# Reshaping a minibinder for a 10 kDa chaperonin

The target is a 10 kDa chaperonin from a marine sediment metagenome.

Target sequence: MIEPLKDNVIIEPIKESGKTPGGIILPERSRDAARFGTVRFVGPDVKALKPGDTVILPTWNDDELEVDGKKYIVLAEKTISVRISE

Starting binder sequence: SLSRLDALFLVAVGKHLFLEAQKNGASKKEYRELLEDLEEIQRILEENGADEKLRDEIQSLIDKAKAQ

In silico complex, binder last:
């Protein structure tokens, strides 16, 4: 069981960086800076994000963990500026 | 042929880039580079008939970047 503490969220990175889901290529400078991920777990102090939300990851994040062969990123909610919802 | 989800992703990228520039105290040169990216996103949205509200959101970011 993975339980993020405080206002942390655990995000599964989306491997297909540099493109939209339908394959539209992002501007050249944004391809490395705009990495997408899916929120999988939220800590008890998280106010806005919910599991299933798609977010854009900060440019630099070093807090990776691997569980059962899956890679995750741990971030504080405050470091995430944009959520994508339809 | 641009889906609404694709358009939402493009707009989200534009917003993210602008917010990151603000947080990091970007230079005028960096804002001009951001402007190029925002205008490219707007061109993609326009050429593919994206919803006017989404194009307006990008235009707002373009205007803000120009004011920097």
């Amino acid at each position: 069981m993975i339980e993020p503490l405080k206002d942390n969220v655990i995000i599964e990175p989306i491997k297909e960086s540099g493109k939209t889901p339908g394959g539209i290529i992002l501007p050249e400078r944004s391809r490395d800076a705009a990495r997408f991920g899916t929120v999988r777990f939220v800590g008890p102090d998280v106010k806005a994000l919910k599991p299933g939300d798609t977010v854009i990851l900060p440019t630099w994040n070093d807090d990776e963990l691997e569980v059962d062969g899956k890679k995750y990123i741990v971030l504080a909610e405050k470091t995430i500026s944009v959520r994508i919802s339809e | 042929s641009l889906s609404r989800l694709d358009a939402l992703f493009l707009v989200a990228v534009g917003k993210h880039l602008f917010l990151e520039a603000q947080k990091n105290g970007a230079s005028k040169k960096e804002y001009r580079e951001l402007l190029e990216d925002l205008e490219e996103i707007q061109r993609i949205l326009e050429e593919n008939g994206a919803d006017e509200k989404l194009r307006d959101e990008i235009q707002s970011l373009i205007d803000k970047a120009k004011a920097q």

Every structure and outcome here comes from computation, not from laboratory measurement.

## 1. V13→L and I44→V

In the starting binder, our first parent, V13 on helix 1 rests against target residues L26, A34 and F36, while I44 on helix 2 meets target I24. Replacing both reduces predicted binding, so the parent stays.

The candidate cannot be placed reliably on the target. Leucine may crowd the space that valine fills, but neither replacement is tested alone.

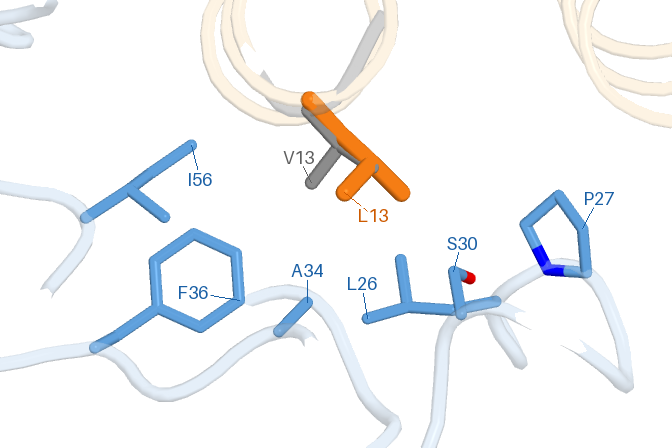
V13→L near target L26, A34 and F36, with the old side chain gray, the new one orange and target residues blue. Each close-up shows one of several predicted models, with close polar atoms joined by dashes; some don't hold up in repeat predictions, and the text doesn't count them.

## 2. L8→I

On helix 1, L8 lies against target E86. With isoleucine, predicted binding is essentially unchanged, and the parent is kept.

The new side chain only grazes target I84 and S85, suggesting that leucine's contact matters little here.

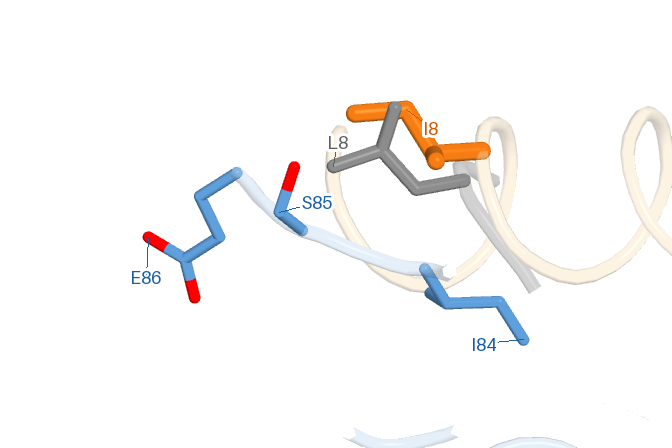
L8→I beside target I84, S85 and E86.

## 3. H16→Y

Farther along helix 1, H16 contacts target I56. Tyrosine leaves predicted binding about the same and is not adopted.

Its larger ring reaches target V82 as well as I56, while binder L19 loses contact with target S81. The gain and loss may cancel.

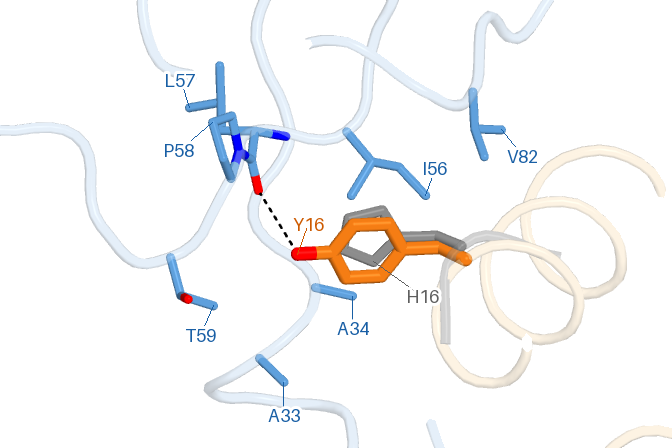
H16→Y among target residues including I56, L57 and V82.

## 4. L2→M and K15→L

L2, in the binder's opening loop, touches target I24, and K15 on helix 1 just reaches target V82. Predicted binding is improved, making this candidate the parent.

M2 keeps the I24 contact and L15 settles against V82, although binder L10 loses target I24. Exchanging a charged side chain for a nonpolar one beside valine plausibly helps, but either replacement could be responsible.

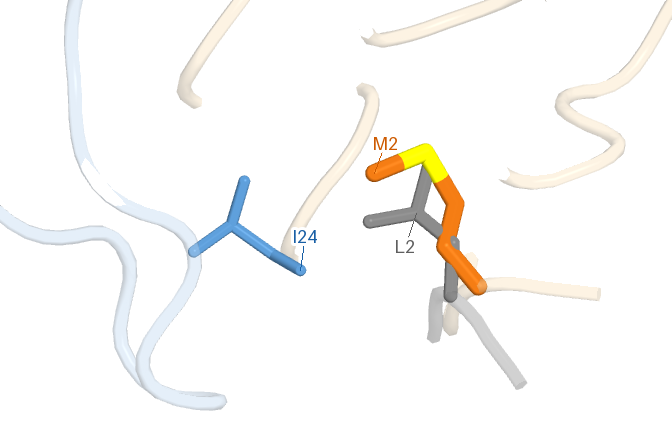
L2→M next to target I24.

## 5. L5→D and I44→V

In this parent, L5 on helix 1 contacts target P21 and E86, while I44 brushes target I24 and I25. The pair is expected to reduce affinity and is dropped.

D5 scarcely reaches P21, and V44 only skims I24. Aspartate offers proline little nonpolar surface and may repel target E86, though the valine could share the blame.

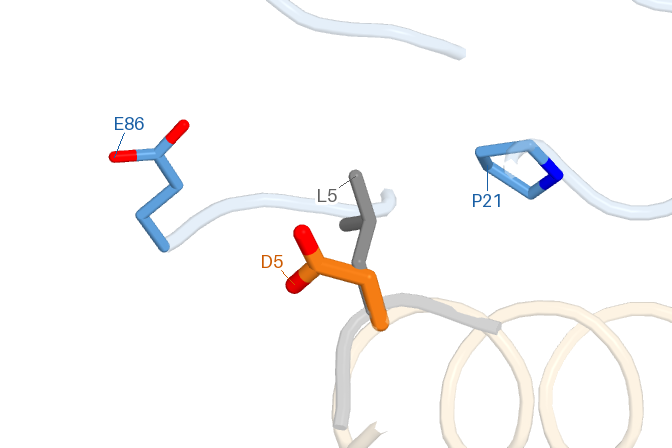
L5→D near target P21 and E86.

## 6. E20→M

E20 on helix 1 makes glancing contact with target P58 and T59. Methionine brings no real change in predicted binding, so glutamate stays.

M20 lightly touches target S81, and binder H16 gains a hydrogen bond to the backbone of target A33. The methionine probably buries too little surface to matter, and the added bond brings no evident net benefit.

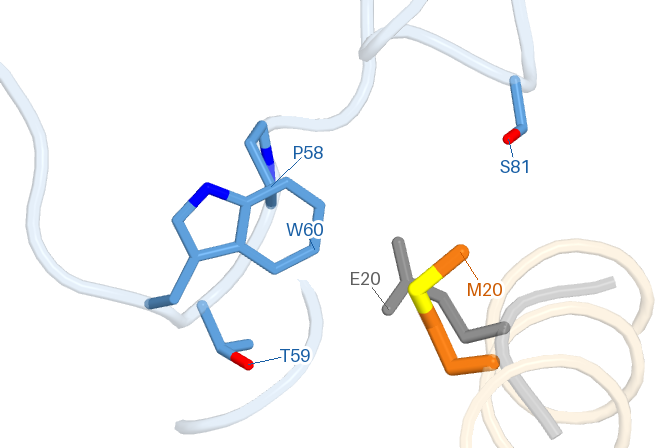
E20→M with target P58, T59, W60 and S81.

## 7. F9→L and N48→L

F9 on helix 1 spans target T20, P21, F36, T54 and I84, whereas N48 on helix 2 has no consistent partner on the target. Predicted binding is sharply reduced, and both replacements are discarded.

L9 keeps all those contacts except T54, and L48 grazes target I24. Binder L10 regains I24, but binder L5 and V13 lose target P21 and L26, respectively. Helix 1 may sit differently, through the effect of either replacement.

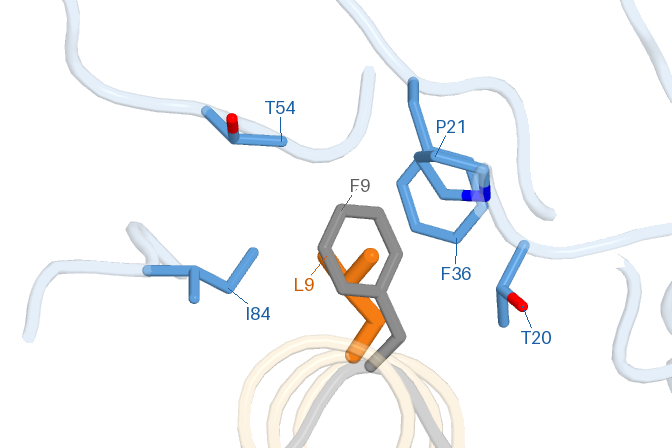
F9→L amid target T20, P21, F36, T54 and I84.

## 8. L5→F

This candidate puts an aromatic ring where binder L5 meets target P21 and E86. The change is expected to reduce affinity, so leucine remains.

F5 holds both contacts and adds target T54 and I84. Meanwhile, binder F9 loses T54 and binder V13 loses target L26. The ring seems to win its contacts at its neighbors' expense.

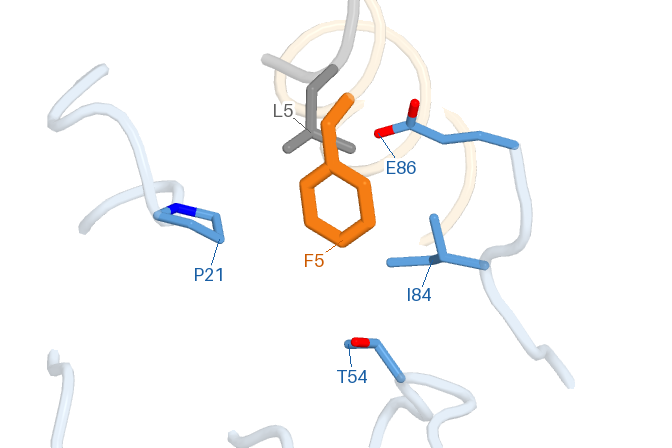
L5→F with target P21, T54, I84 and E86.

## 9. I44→M

Binder I44 sits at the fringe of the interface, skimming target I24 and I25. Predicted binding is effectively unchanged with methionine, and the parent stands.

M44 touches the same residues just as lightly, so a longer, more flexible nonpolar chain apparently finds nothing more to grip.

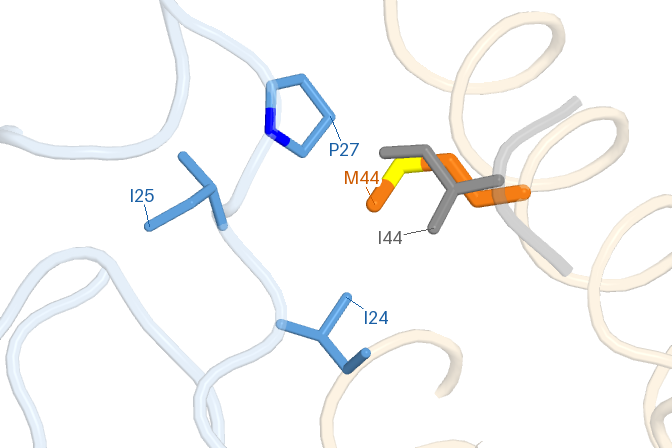
I44→M near target I24, I25 and P27.

## 10. L10→K

L10 on helix 1 leans on target T20. Lysine greatly reduces predicted binding and is not kept.

No reliable bound arrangement emerges. One possibility is that this position is too sheltered for a charge, which would give up water without finding a compensating partner.

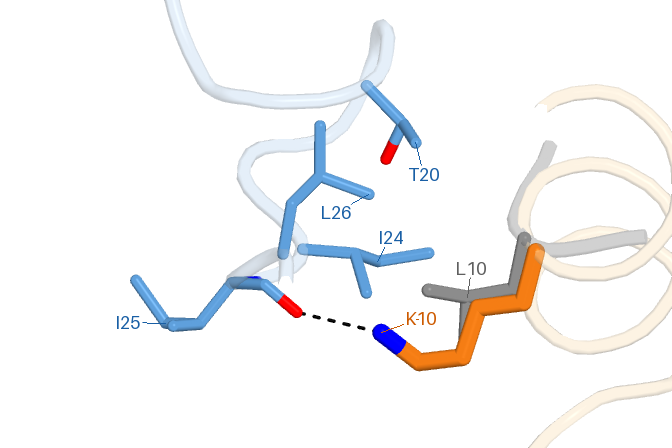
L10→K beside target T20, I24, I25 and L26.

## 11. D6→T and E40→V

D6 on helix 1 hydrogen-bonds to target T20 and the backbone of target G22, and also touches I24 in the same loop. E40 on helix 2 rests on target P27. Together, the replacements are expected to reduce affinity severely, and the parent is retained.

The modelled complex is too uncertain to show new contacts. Threonine probably cannot reproduce the hydrogen bonds of aspartate's carboxylate, but its effect cannot be separated from that of E40→V.

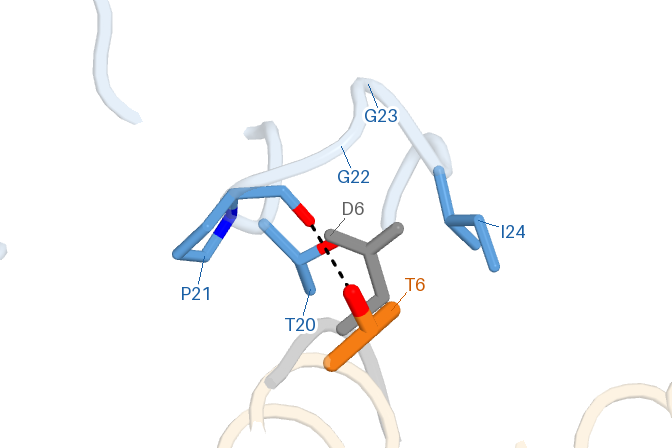
D6→T at the target loop running from T20 to I24.

## 12. F9→T

Here a small polar side chain replaces binder F9, whose ring contacts target T20, P21, F36, T54 and I84. Predicted binding is improved, and the candidate becomes the parent.

T9 retains all but T54, while binder D37 loses some packing against target R29. These contacts do not explain the gain. The large ring is evidently dispensable, but size alone may not be the answer, since leucine here was part of an unfavorable pair.

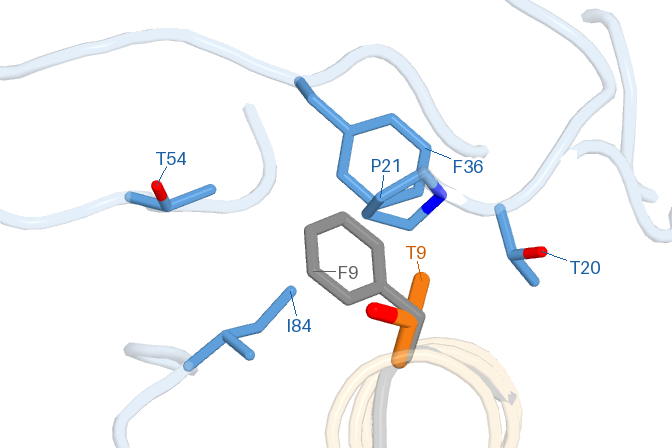
F9→T surrounded by target T20, P21, F36, T54 and I84.

## 13. H16→Y and L19→R

On helix 1, H16 meets target I56 and L19 meets target S81. This combination reduces predicted binding and is set aside.

Y16 still contacts I56, but R19 finds no stable partner. Binder E20 loses the parent's hydrogen bond to target T59, while binder D37 recovers its packing with target R29. Tyrosine alone was neutral in an earlier parent, which makes arginine the likelier cause.

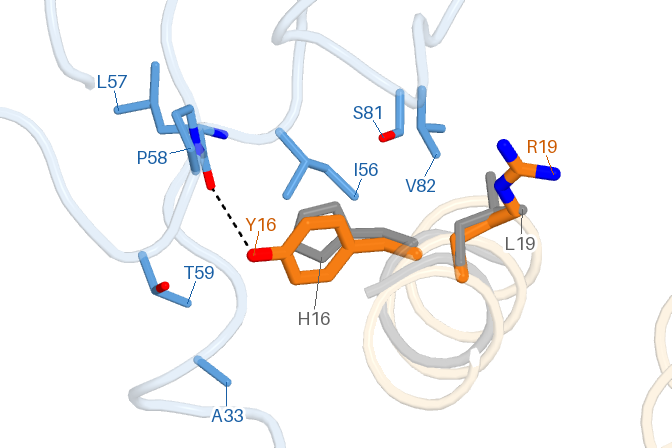
H16→Y and L19→R near target I56, T59, S81 and V82.

## 14. L10→N and L15→M

Binder L10 and L15 sit against target T20 and V82, respectively. Predicted binding is reduced by a wide margin, so both leucines stay.

N10 makes only faint contact with target T20, I24, L26 and P27, and M15 hardly reaches V82. Looser nonpolar packing at either site could account for the loss.

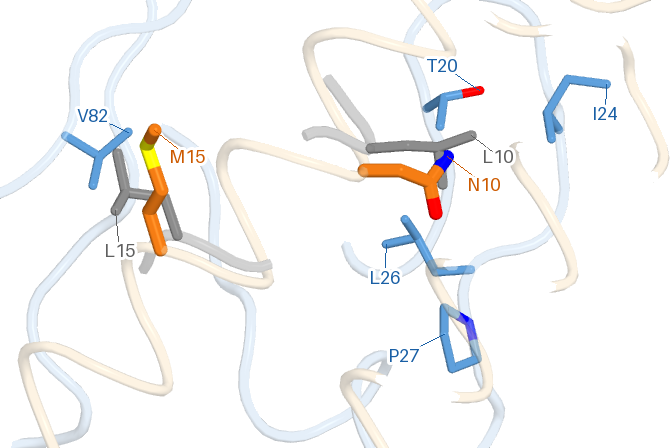
L10→N and L15→M with target T20, I24, L26, P27 and V82.

## 15. L10→S

Binder L10, the partner of target T20, now becomes serine with no accompanying change. The replacement is expected to reduce affinity and is not carried forward.

S10 merely brushes target T20 and L26, though binder D37 regains packing with target R29. Serine is uncharged, so the result suggests that losing leucine's nonpolar bulk has a cost of its own.

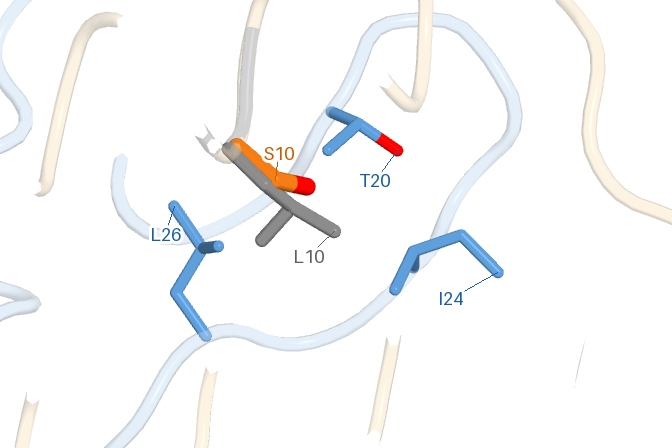
L10→S near target T20, I24 and L26.

## 16. L8→I and H16→F

On helix 1, L8 contacts target E86 and H16 contacts target I56. The pair is expected to enhance affinity, and this candidate takes over as the parent.

I8 keeps the E86 contact, F16 covers both I56 and target L57, and binder D37 again lies against target R29. A nonpolar ring plausibly suits the isoleucine and leucine better than the more polar histidine or tyrosine. L8→I was neutral earlier, which points toward F16, although that test used a different parent.

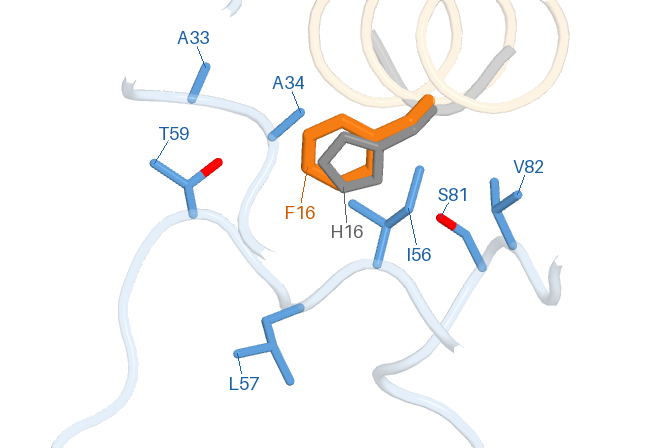
H16→F among target residues including I56, L57 and V82.

## 17. I41→D

I41 on helix 2 presses against target P27. With aspartate, predicted binding is strongly reduced, and the parent is kept.

D41 is nearly out of reach of P27, and the changes spread to helix 1. Binder L10, V13 and L15 lose target T20, L26 and V82, respectively, while binder V13, F16 and L17 pick up target S30, V82 and A33. A charge in this nonpolar spot may shift how the whole binder sits.

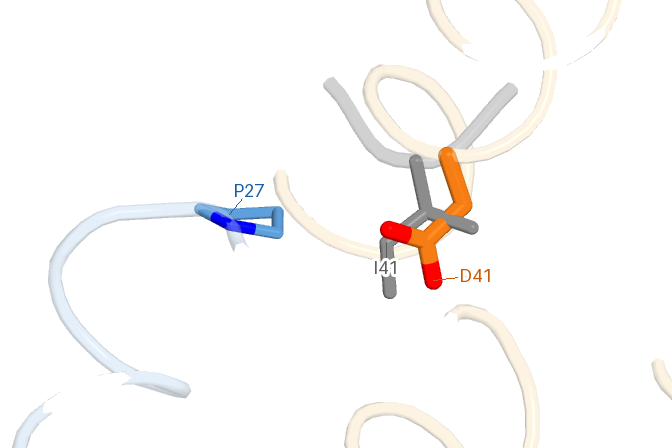
I41→D next to target P27.

## 18. L10→F and A12→Y

On helix 1, L10 touches target T20 and the small A12 faces target I84. Enlarging both is expected to reduce affinity substantially, so neither replacement is adopted.

F10 adds target I24, L26 and P27, and Y12 adds target V82. Binder I44 gains P27, but binder D6 and D37 lose packing with target G22 and P27, respectively. Either ring may wedge the partners out of register despite the extra contacts.

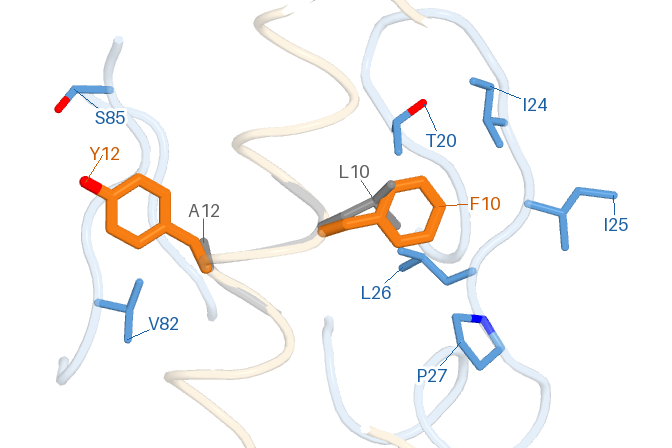
L10→F and A12→Y near target T20, I24, L26, P27 and V82.

## What the target wants from a binder

Candidate 16 is the best overall, with predicted binding greatly improved over the start. It carries L2→M, L8→I, F9→T, K15→L and H16→F, and its interface is modelled with confidence.

Final binder sequence: SMSRLDAITLVAVGLFLFLEAQKNGASKKEYRELLEDLEEIQRILEENGADEKLRDEIQSLIDKAKAQ

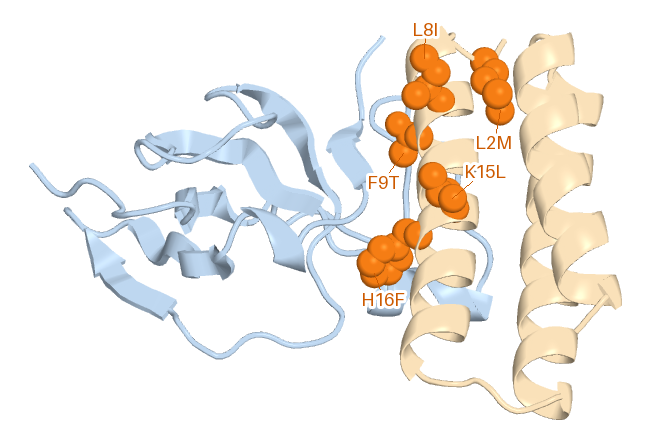
The final complex, with the target pale blue, the binder pale orange and side chains that differ from the start as orange spheres.

The predictions favor a mostly nonpolar face on helix 1, with side chains sized to their sites. Binder L5 meets target P21, L10 meets target T20, A12 faces target I84, and V13 fits among target L26, A34 and F36. Threonine is preferred to phenylalanine at binder position 9. Farther along, the best design sets L15 against target V82 and F16 against target I56 and L57, though each arrived with another replacement.

Polar contacts flank this face: binder D6 hydrogen-bonds to target T20 and G22, and binder E20 to target T59, although E20 proved replaceable in an earlier parent. On helix 2, E36 and D37, which were never varied, form salt bridges with target R29. Nearby, the predictions strongly favor nonpolar I41 over aspartate against target P27.

The clearest things to avoid are polar or charged side chains at binder position 10 and a negative charge at 41. The predictions also disfavor a ring at position 5 while F9 is present, and paired replacements caution against enlarging 10, 12 or 13 or giving up D6 or L19. Extra contacts seem to help little when they displace the ones already there.